# Nanobody edits against a ribonuclease P protein

The target was the protein component of ribonuclease P from Eubacteriales, part of the enzyme that trims the 5′ leader from precursor tRNA.

Target sequence: MKNLVSIKLNKEFKRAYFQGKFKAHPYLVTYLIKNRGTVNRIGITTGKKIGKAHLRNRARRVIRAAYLNCREEIPFQTGYNIVFVAREKTPFIKSTELQKVMKKQLCFLLNQNAGFDQRRNRKDS

Starting design, a 115-residue nanobody (VHH): QLQLVESGGGLVQAGGSMRLSCAASRNIDGLLMGWHRQAPGKQRELVAKILDSWTEYADSVKGRFTISRDNTKNTVYLQMNSLKVEDTAVYYCAAADVTTGEEYWGQGTQVTVSS

This is the structural model for those sequences.
């Protein structure tokens, strides 16, 4: 499925950074936050440290391709805003390699929101 | 690397006010800034955080504390009013880089509220 619903407003990116849950990796940082709708929306952030426009565009393409593949692989809930932040290595990683990282991040973040499982009996004090 | 330096702590009577400052060594635009505190024998807890114009507070300080920032001075403030003895703690300034998940902490400043 090629149709992705995008996050359009800068304030929604900021909301994900401020209130969302996240998982960081040298290839990608992923933020997840519940939205008010019934579909998932994605945003992709590419900072100046990624490089010139062509590298930033390549990072976006690699992330988008990885996400489409992850969406086919994992049954996950809808109604989330998902912000992917590219890192310096992102444009140079194959989408199939990035997909592995992204899948682990999304499974982790969705399990925290699904309320399934994670007995927080060791952390948090 | 980012360095954070807190100032403004000290001794204050209950019911009084105090303002903490946190000076950053570089531009804080785009960073999630916050104040945490740790009372003796307790775990460190979030007090307030700010990103752009968005703010959040711990329930125990809502209505009494105000976080603000001045990007031209790379400084974050915590205005503390109606102070209570239970607000006694070491207060730490913190920053998080949302693009990497990295966190940076100041050395802390002691706030002591006497009854």

The site on the target combined helical residues (Lys11, Lys14, Arg15, Tyr17, Phe18, Gln19, Lys49), strand residues (Phe22, Ala24, Val29, Tyr31, Thr45, Val85) and the loop residue Arg87. Numbering is sequential along each chain and follows no antibody scheme.

In the starting design, Leu32 of CDR1 and Lys49, Leu51, Asp52, Trp54 and Glu56 of CDR2 met the target's helical stretch from Lys14 to Gln19. In CDR3, Val98, Thr99 and Thr100 spanned target Tyr17, Tyr31, Val85 and Arg87.

All structures and outcomes here were computed, and no affinity was measured. Each mutant was built on and compared with the baseline, the best design up to that point.

## Leu32 to Tyr

Changing binder Leu32 to Tyr in CDR1 was predicted to impair binding. The leucine had rested against target Phe18, whereas the mutant could not be placed with confidence. A phenol ring may have needed more room than this spot offered. The starting design remained the baseline.

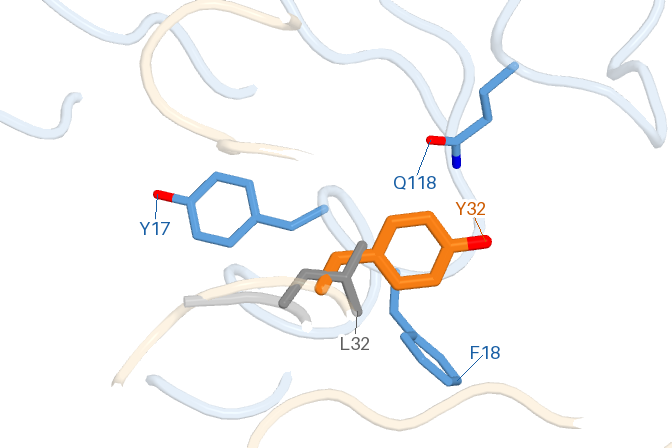
Leu32 to Tyr, with the old side chain gray, the new one orange, and target residues including Tyr17 and Phe18 blue. Each close-up shows one of several predicted models, with close polar atoms joined by dashes; the text follows the consensus of the predictions, so the two can differ.

## Trp54 to Gln

The Trp54 to Gln mutant was predicted to bind far worse. This CDR2 tryptophan had lain against target Arg15 and Phe18, and no reliable pose emerged without it. An indole offers a broad face to both aromatic and cationic neighbours, which a small amide probably could not replace. Trp54 stayed.

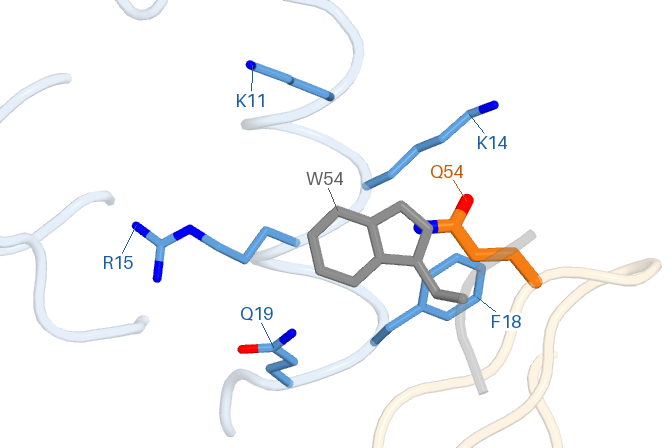
Trp54 to Gln beside target Lys11, Lys14, Arg15, Phe18 and Gln19.

## Lys49 to Met

Editing binder Lys49 to Met was predicted to impair binding severely. From CDR2, the lysine had both touched target Phe18 and donated a hydrogen bond to its backbone. Methionine is similarly long but has no side-chain donor, a plausible reason why the mutant's placement was uncertain. The edit was dropped.

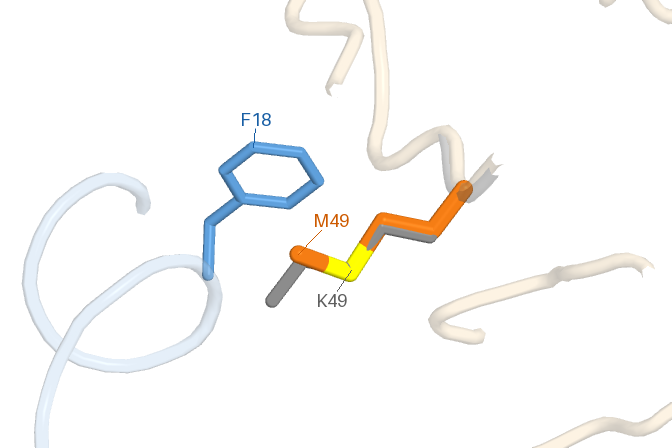
Lys49 to Met, laid onto the baseline pose beside target Phe18.

## Asp52 to Arg

With Asp52 to Arg in CDR2, the nanobody was predicted to bind worse. The aspartate had sat against target Lys14 in a salt bridge, while the mutant gave no trustworthy complex. A long, positive side chain was presumably a poor neighbour for that lysine. The baseline was unchanged.

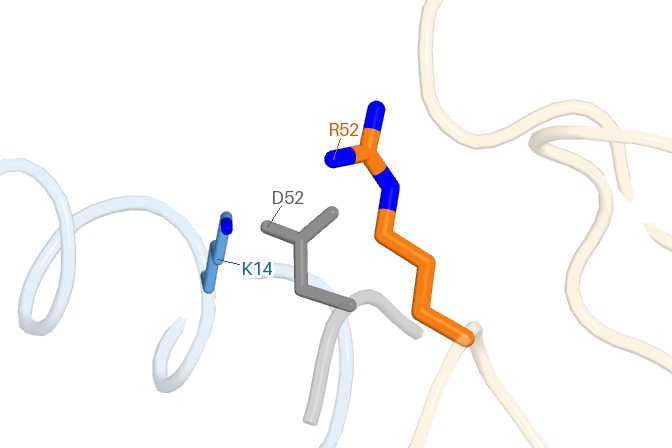
Asp52 to Arg next to target Lys14.

## Leu51 to Gln

Leu51 to Gln, also in CDR2, was predicted to impair binding. The leucine had nestled against target Tyr17 and Phe18, and the glutamine's contacts could not be assigned reliably. The two rings likely suited a hydrocarbon better than an amide that needs hydrogen-bond partners. Leucine was retained.

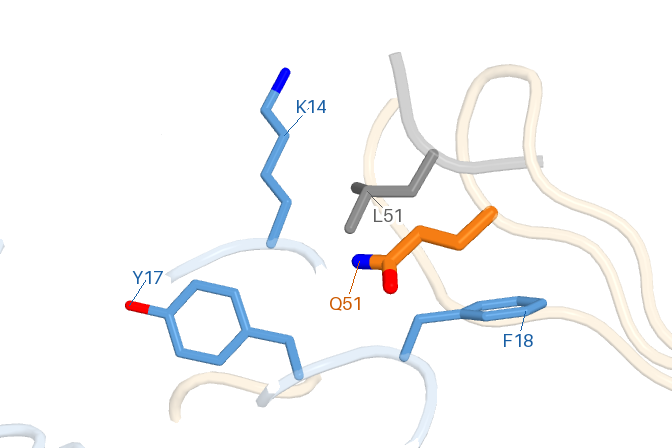
Leu51 to Gln with target Lys14, Tyr17 and Phe18.

## Lys49 to Phe

The mutant carrying binder Lys49 to Phe was predicted to bind much worse and was set aside. Lysine's packing and backbone hydrogen bond at target Phe18 gave way to an uncertain pose. Like methionine, phenylalanine has no side-chain donor, suggesting that nonpolar contact alone was insufficient here.

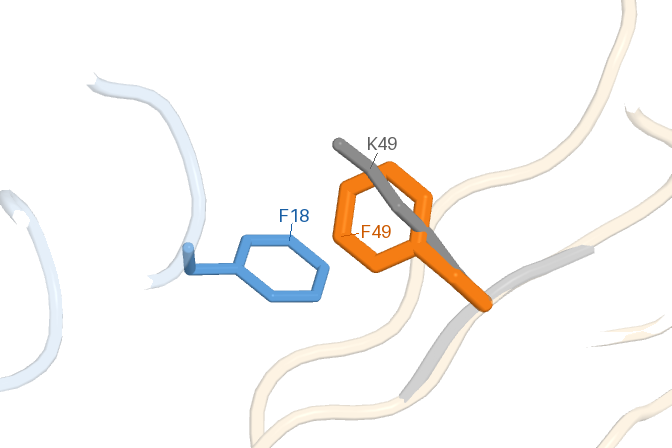
Lys49 to Phe, overlaid on the baseline pose near target Phe18.

## Asp52 to Ser

Asp52 to Ser was predicted to leave binding about the same. The binder's serine still touched target Lys14, although the salt bridge was gone. The charge pair therefore seemed to add little beyond what a small polar residue supplied. With no gain, the baseline kept Asp52.

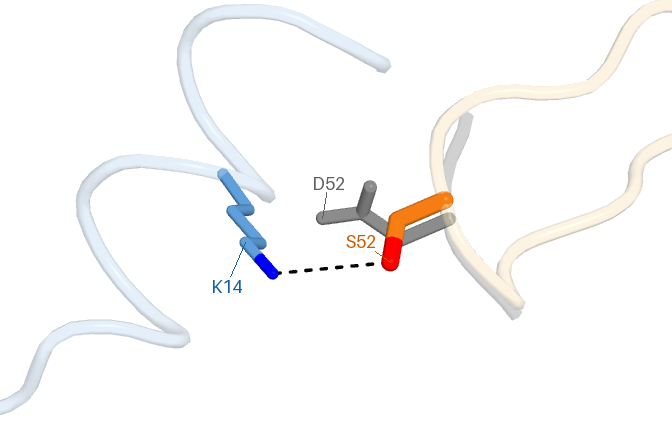
Asp52 to Ser alongside target Lys14.

## Thr99 to Val

In CDR3, Thr99 to Val was predicted to impair binding. The threonine had leaned on target Val85, but the mutant had no dependable pose. Valine has nearly the same shape, with a methyl in place of the hydroxyl, so that hydroxyl may have mattered, although the contacts did not show how. Thr99 stayed.

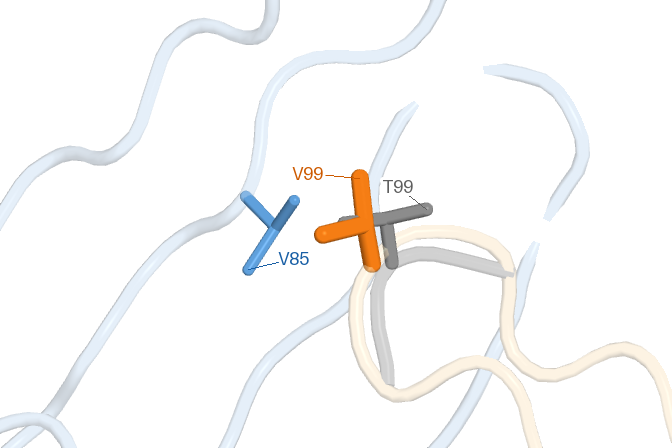
Thr99 to Val near target Val85.

## Leu51 to Asn

The nanobody was predicted to bind far worse after Leu51 to Asn. No convincing arrangement replaced leucine's contacts with target Tyr17 and Phe18. Both amides thus fared poorly here, and asparagine, being shorter than glutamine, perhaps offered the rings even less nonpolar surface. The edit was not kept.

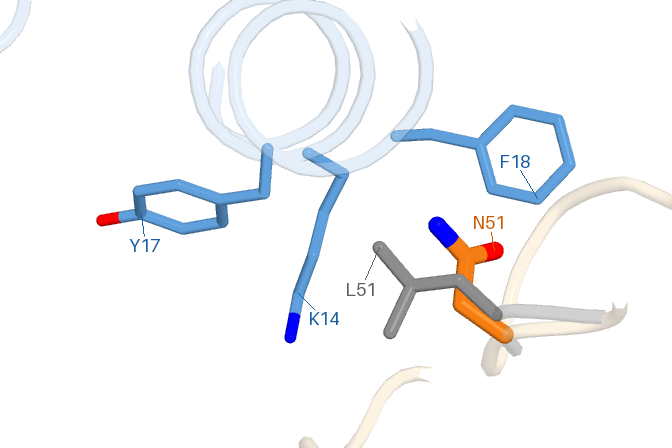
Leu51 to Asn, placed on the baseline pose with target Lys14, Tyr17 and Phe18.

## Val98 to Glu

Val98 to Glu in CDR3 was predicted to impair binding greatly. The valine had touched target Tyr17 while its backbone hydrogen-bonded to target Tyr31, and neither contact could be confirmed in the poorly defined mutant complex. Partly burying a carboxylate beside these rings was probably costly. The baseline held.

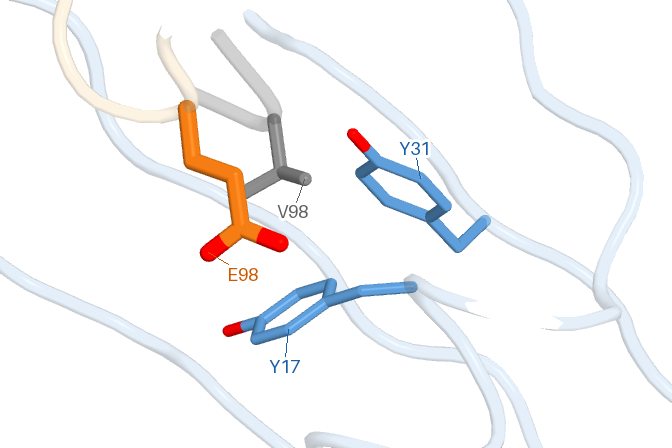
Val98 to Glu, superimposed on the baseline pose with target Tyr17 and Tyr31.

## Asp52 to Ile

The Asp52 to Ile mutant was predicted to bind worse and was discarded. It could not form the salt bridge to target Lys14, and its pose was uncertain. Since serine had given up that bridge without a penalty, isoleucine's branched, nonpolar bulk was the likelier cause.

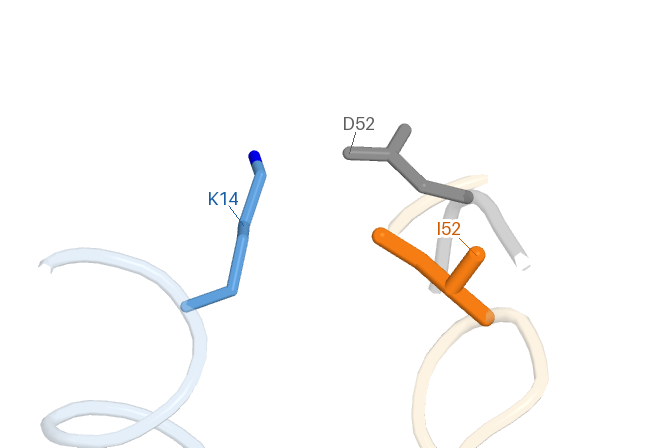
Asp52 to Ile beside target Lys14.

## Val98 to Trp

Changing binder Val98 to Trp was predicted to improve binding. The tryptophan preserved the contact with target Tyr17 and the backbone hydrogen bond to Tyr31, and also reached target Thr45 and Val85. Binder Thr99 meanwhile lost its close contact with Val85. The indole apparently covered enough of the strand surface to outweigh that loss, and this mutant became the baseline.

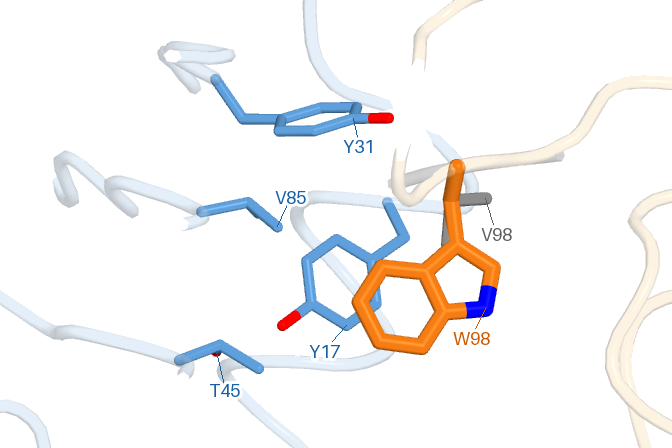
Val98 to Trp among target Tyr17, Tyr31, Thr45 and Val85.

## Thr99 to Asp

On the Trp98 baseline, Thr99 to Asp was predicted to impair binding sharply. The threonine now only grazed target Val29, Tyr31, Val85 and Arg87, yet the mutant could not be positioned reliably. Such light contacts explained little, though a charge near the two valines or a change in CDR3 shape may have contributed. Threonine was retained.

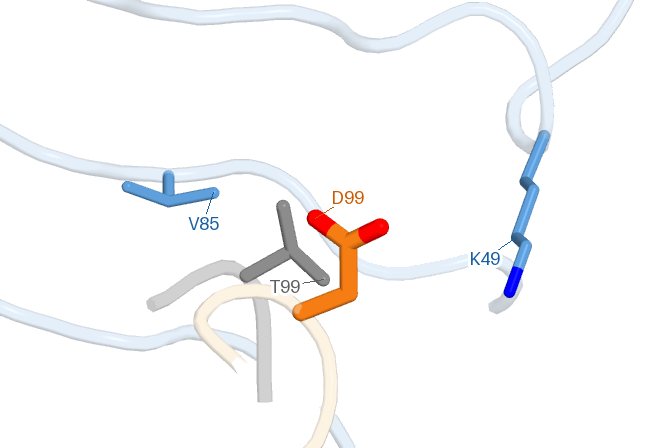
Thr99 to Asp, laid onto the baseline pose with target Lys49 and Val85.

## Leu32 to Ile

With Leu32 to Ile in CDR1, the nanobody was predicted to bind far better. Both isomers rested against target Phe18, so the contacts did not account for the size of the gain. Together with the tyrosine result, it suggested a shape-sensitive spot where branching nearer the backbone fitted well. Ile32 joined Trp98 in the baseline.

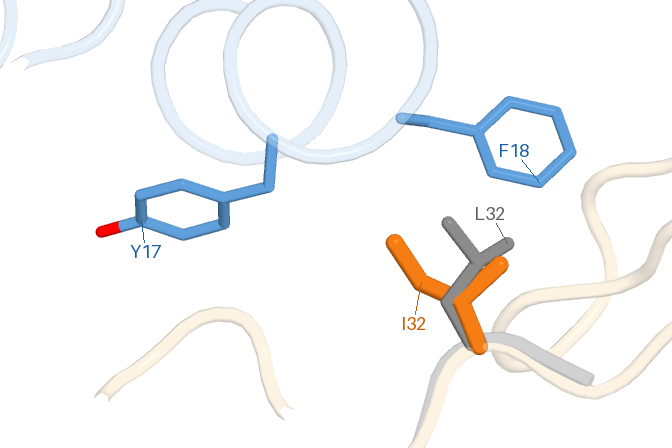
Leu32 to Ile with target Tyr17 and Phe18.

## Thr100 to Tyr

Thr100 to Tyr in CDR3 was predicted to impair binding severely. Like threonine, the tyrosine lay against target Arg87, and it added a hydrogen bond to target Glu88. Binder Leu51 also gained a contact with target Lys14. These additions left the decline unexplained, and showed that more contacts need not mean a better prediction. The baseline kept Thr100.

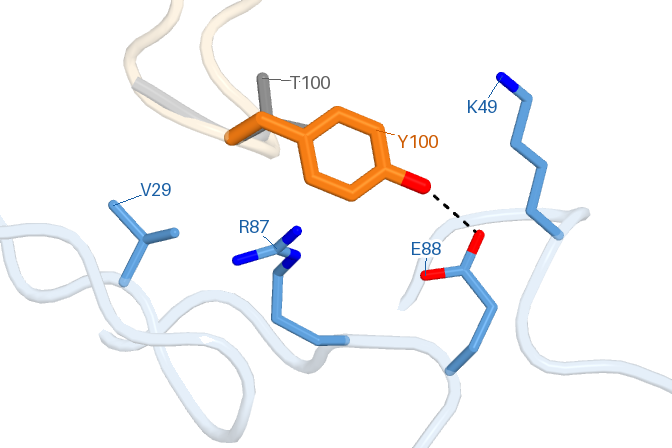
Thr100 to Tyr near target Val29, Lys49, Arg87 and Glu88.

## Lys49 to Phe, with Ile32 and Trp98

Repeated on the current baseline, binder Lys49 to Phe was again predicted to impair binding greatly. The lysine had still touched target Phe18 and hydrogen-bonded to its backbone, and the mutant again lacked a credible pose. The gains elsewhere apparently could not compensate for that bond, and Lys49 stayed.

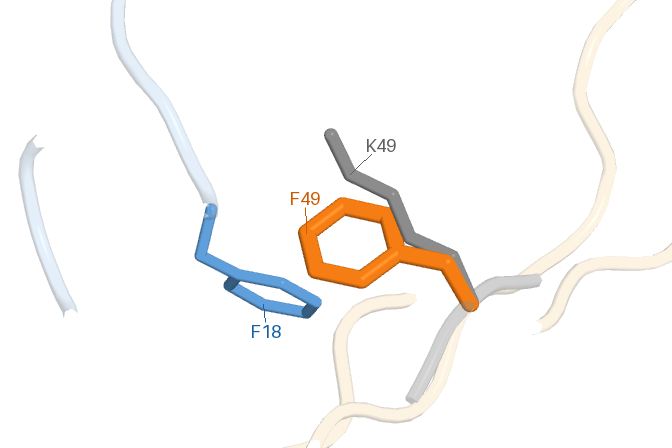
Lys49 to Phe, overlaid on the baseline pose beside target Phe18.

## Gly101 to Asn

The Gly101 to Asn mutant was predicted to bind much worse. This CDR3 glycine had only brushed target Phe22 and Ala24, and with asparagine the complex was ill defined. There may have been no room for a side chain, or the loop may have needed glycine's backbone freedom, but the contacts did not settle this. The edit was dropped.

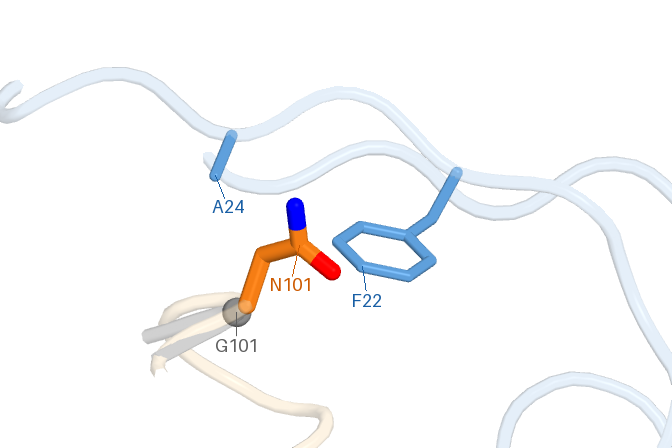
Gly101 to Asn, placed on the baseline pose with target Phe22 and Ala24.

## The final design

The best design in the series carried Leu32 to Ile and Val98 to Trp. It was predicted to bind far better than the start, with a confidently modelled interface.

Final sequence: QLQLVESGGGLVQAGGSMRLSCAASRNIDGLIMGWHRQAPGKQRELVAKILDSWTEYADSVKGRFTISRDNTKNTVYLQMNSLKVEDTAVYYCAAADWTTGEEYWGQGTQVTVSS

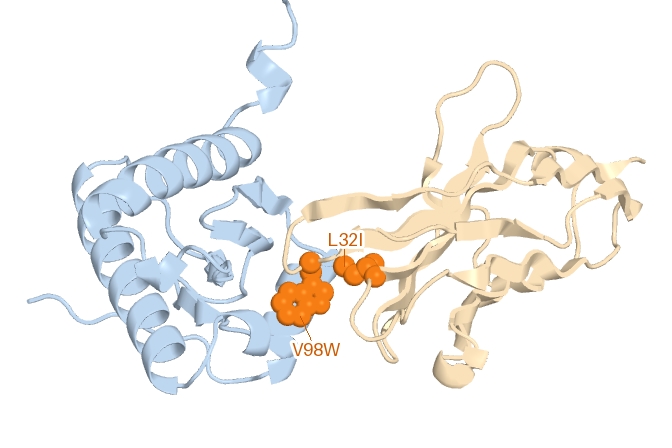
The whole final complex, with the target pale blue, the binder pale orange, and the changed side chains, Ile32 and Trp98, as orange spheres.

## What the target wanted from a binder

The predictions favored surrounding target Phe18, which binder Ile32, Lys49, Leu51, Trp54 and Glu56 all touched in the final model. Position 32 did best with isoleucine, ahead of leucine and then tyrosine. Position 49 preferred lysine to methionine or phenylalanine, probably for its hydrogen bond to the target backbone. Leu51 and Trp54 fared better than polar amides, and the final Trp54 also spanned target Lys11, Lys14 and Arg15. Glu56 was never varied, so its importance remained unknown.

In CDR3, the predictions favored a large aromatic at position 98, where tryptophan linked target Tyr17 to Thr45 and Val85 while keeping the backbone hydrogen bond to Tyr31. Binder Thr99, Thr100 and Gly101 outranked every replacement tried, despite their modest contacts.

Beside target Lys14, binder position 52 accepted a small polar residue, either aspartate or serine. The predictions disfavored arginine or isoleucine there, as they did negative charge at 98 or 99 and the larger side chains tried at 100 and 101.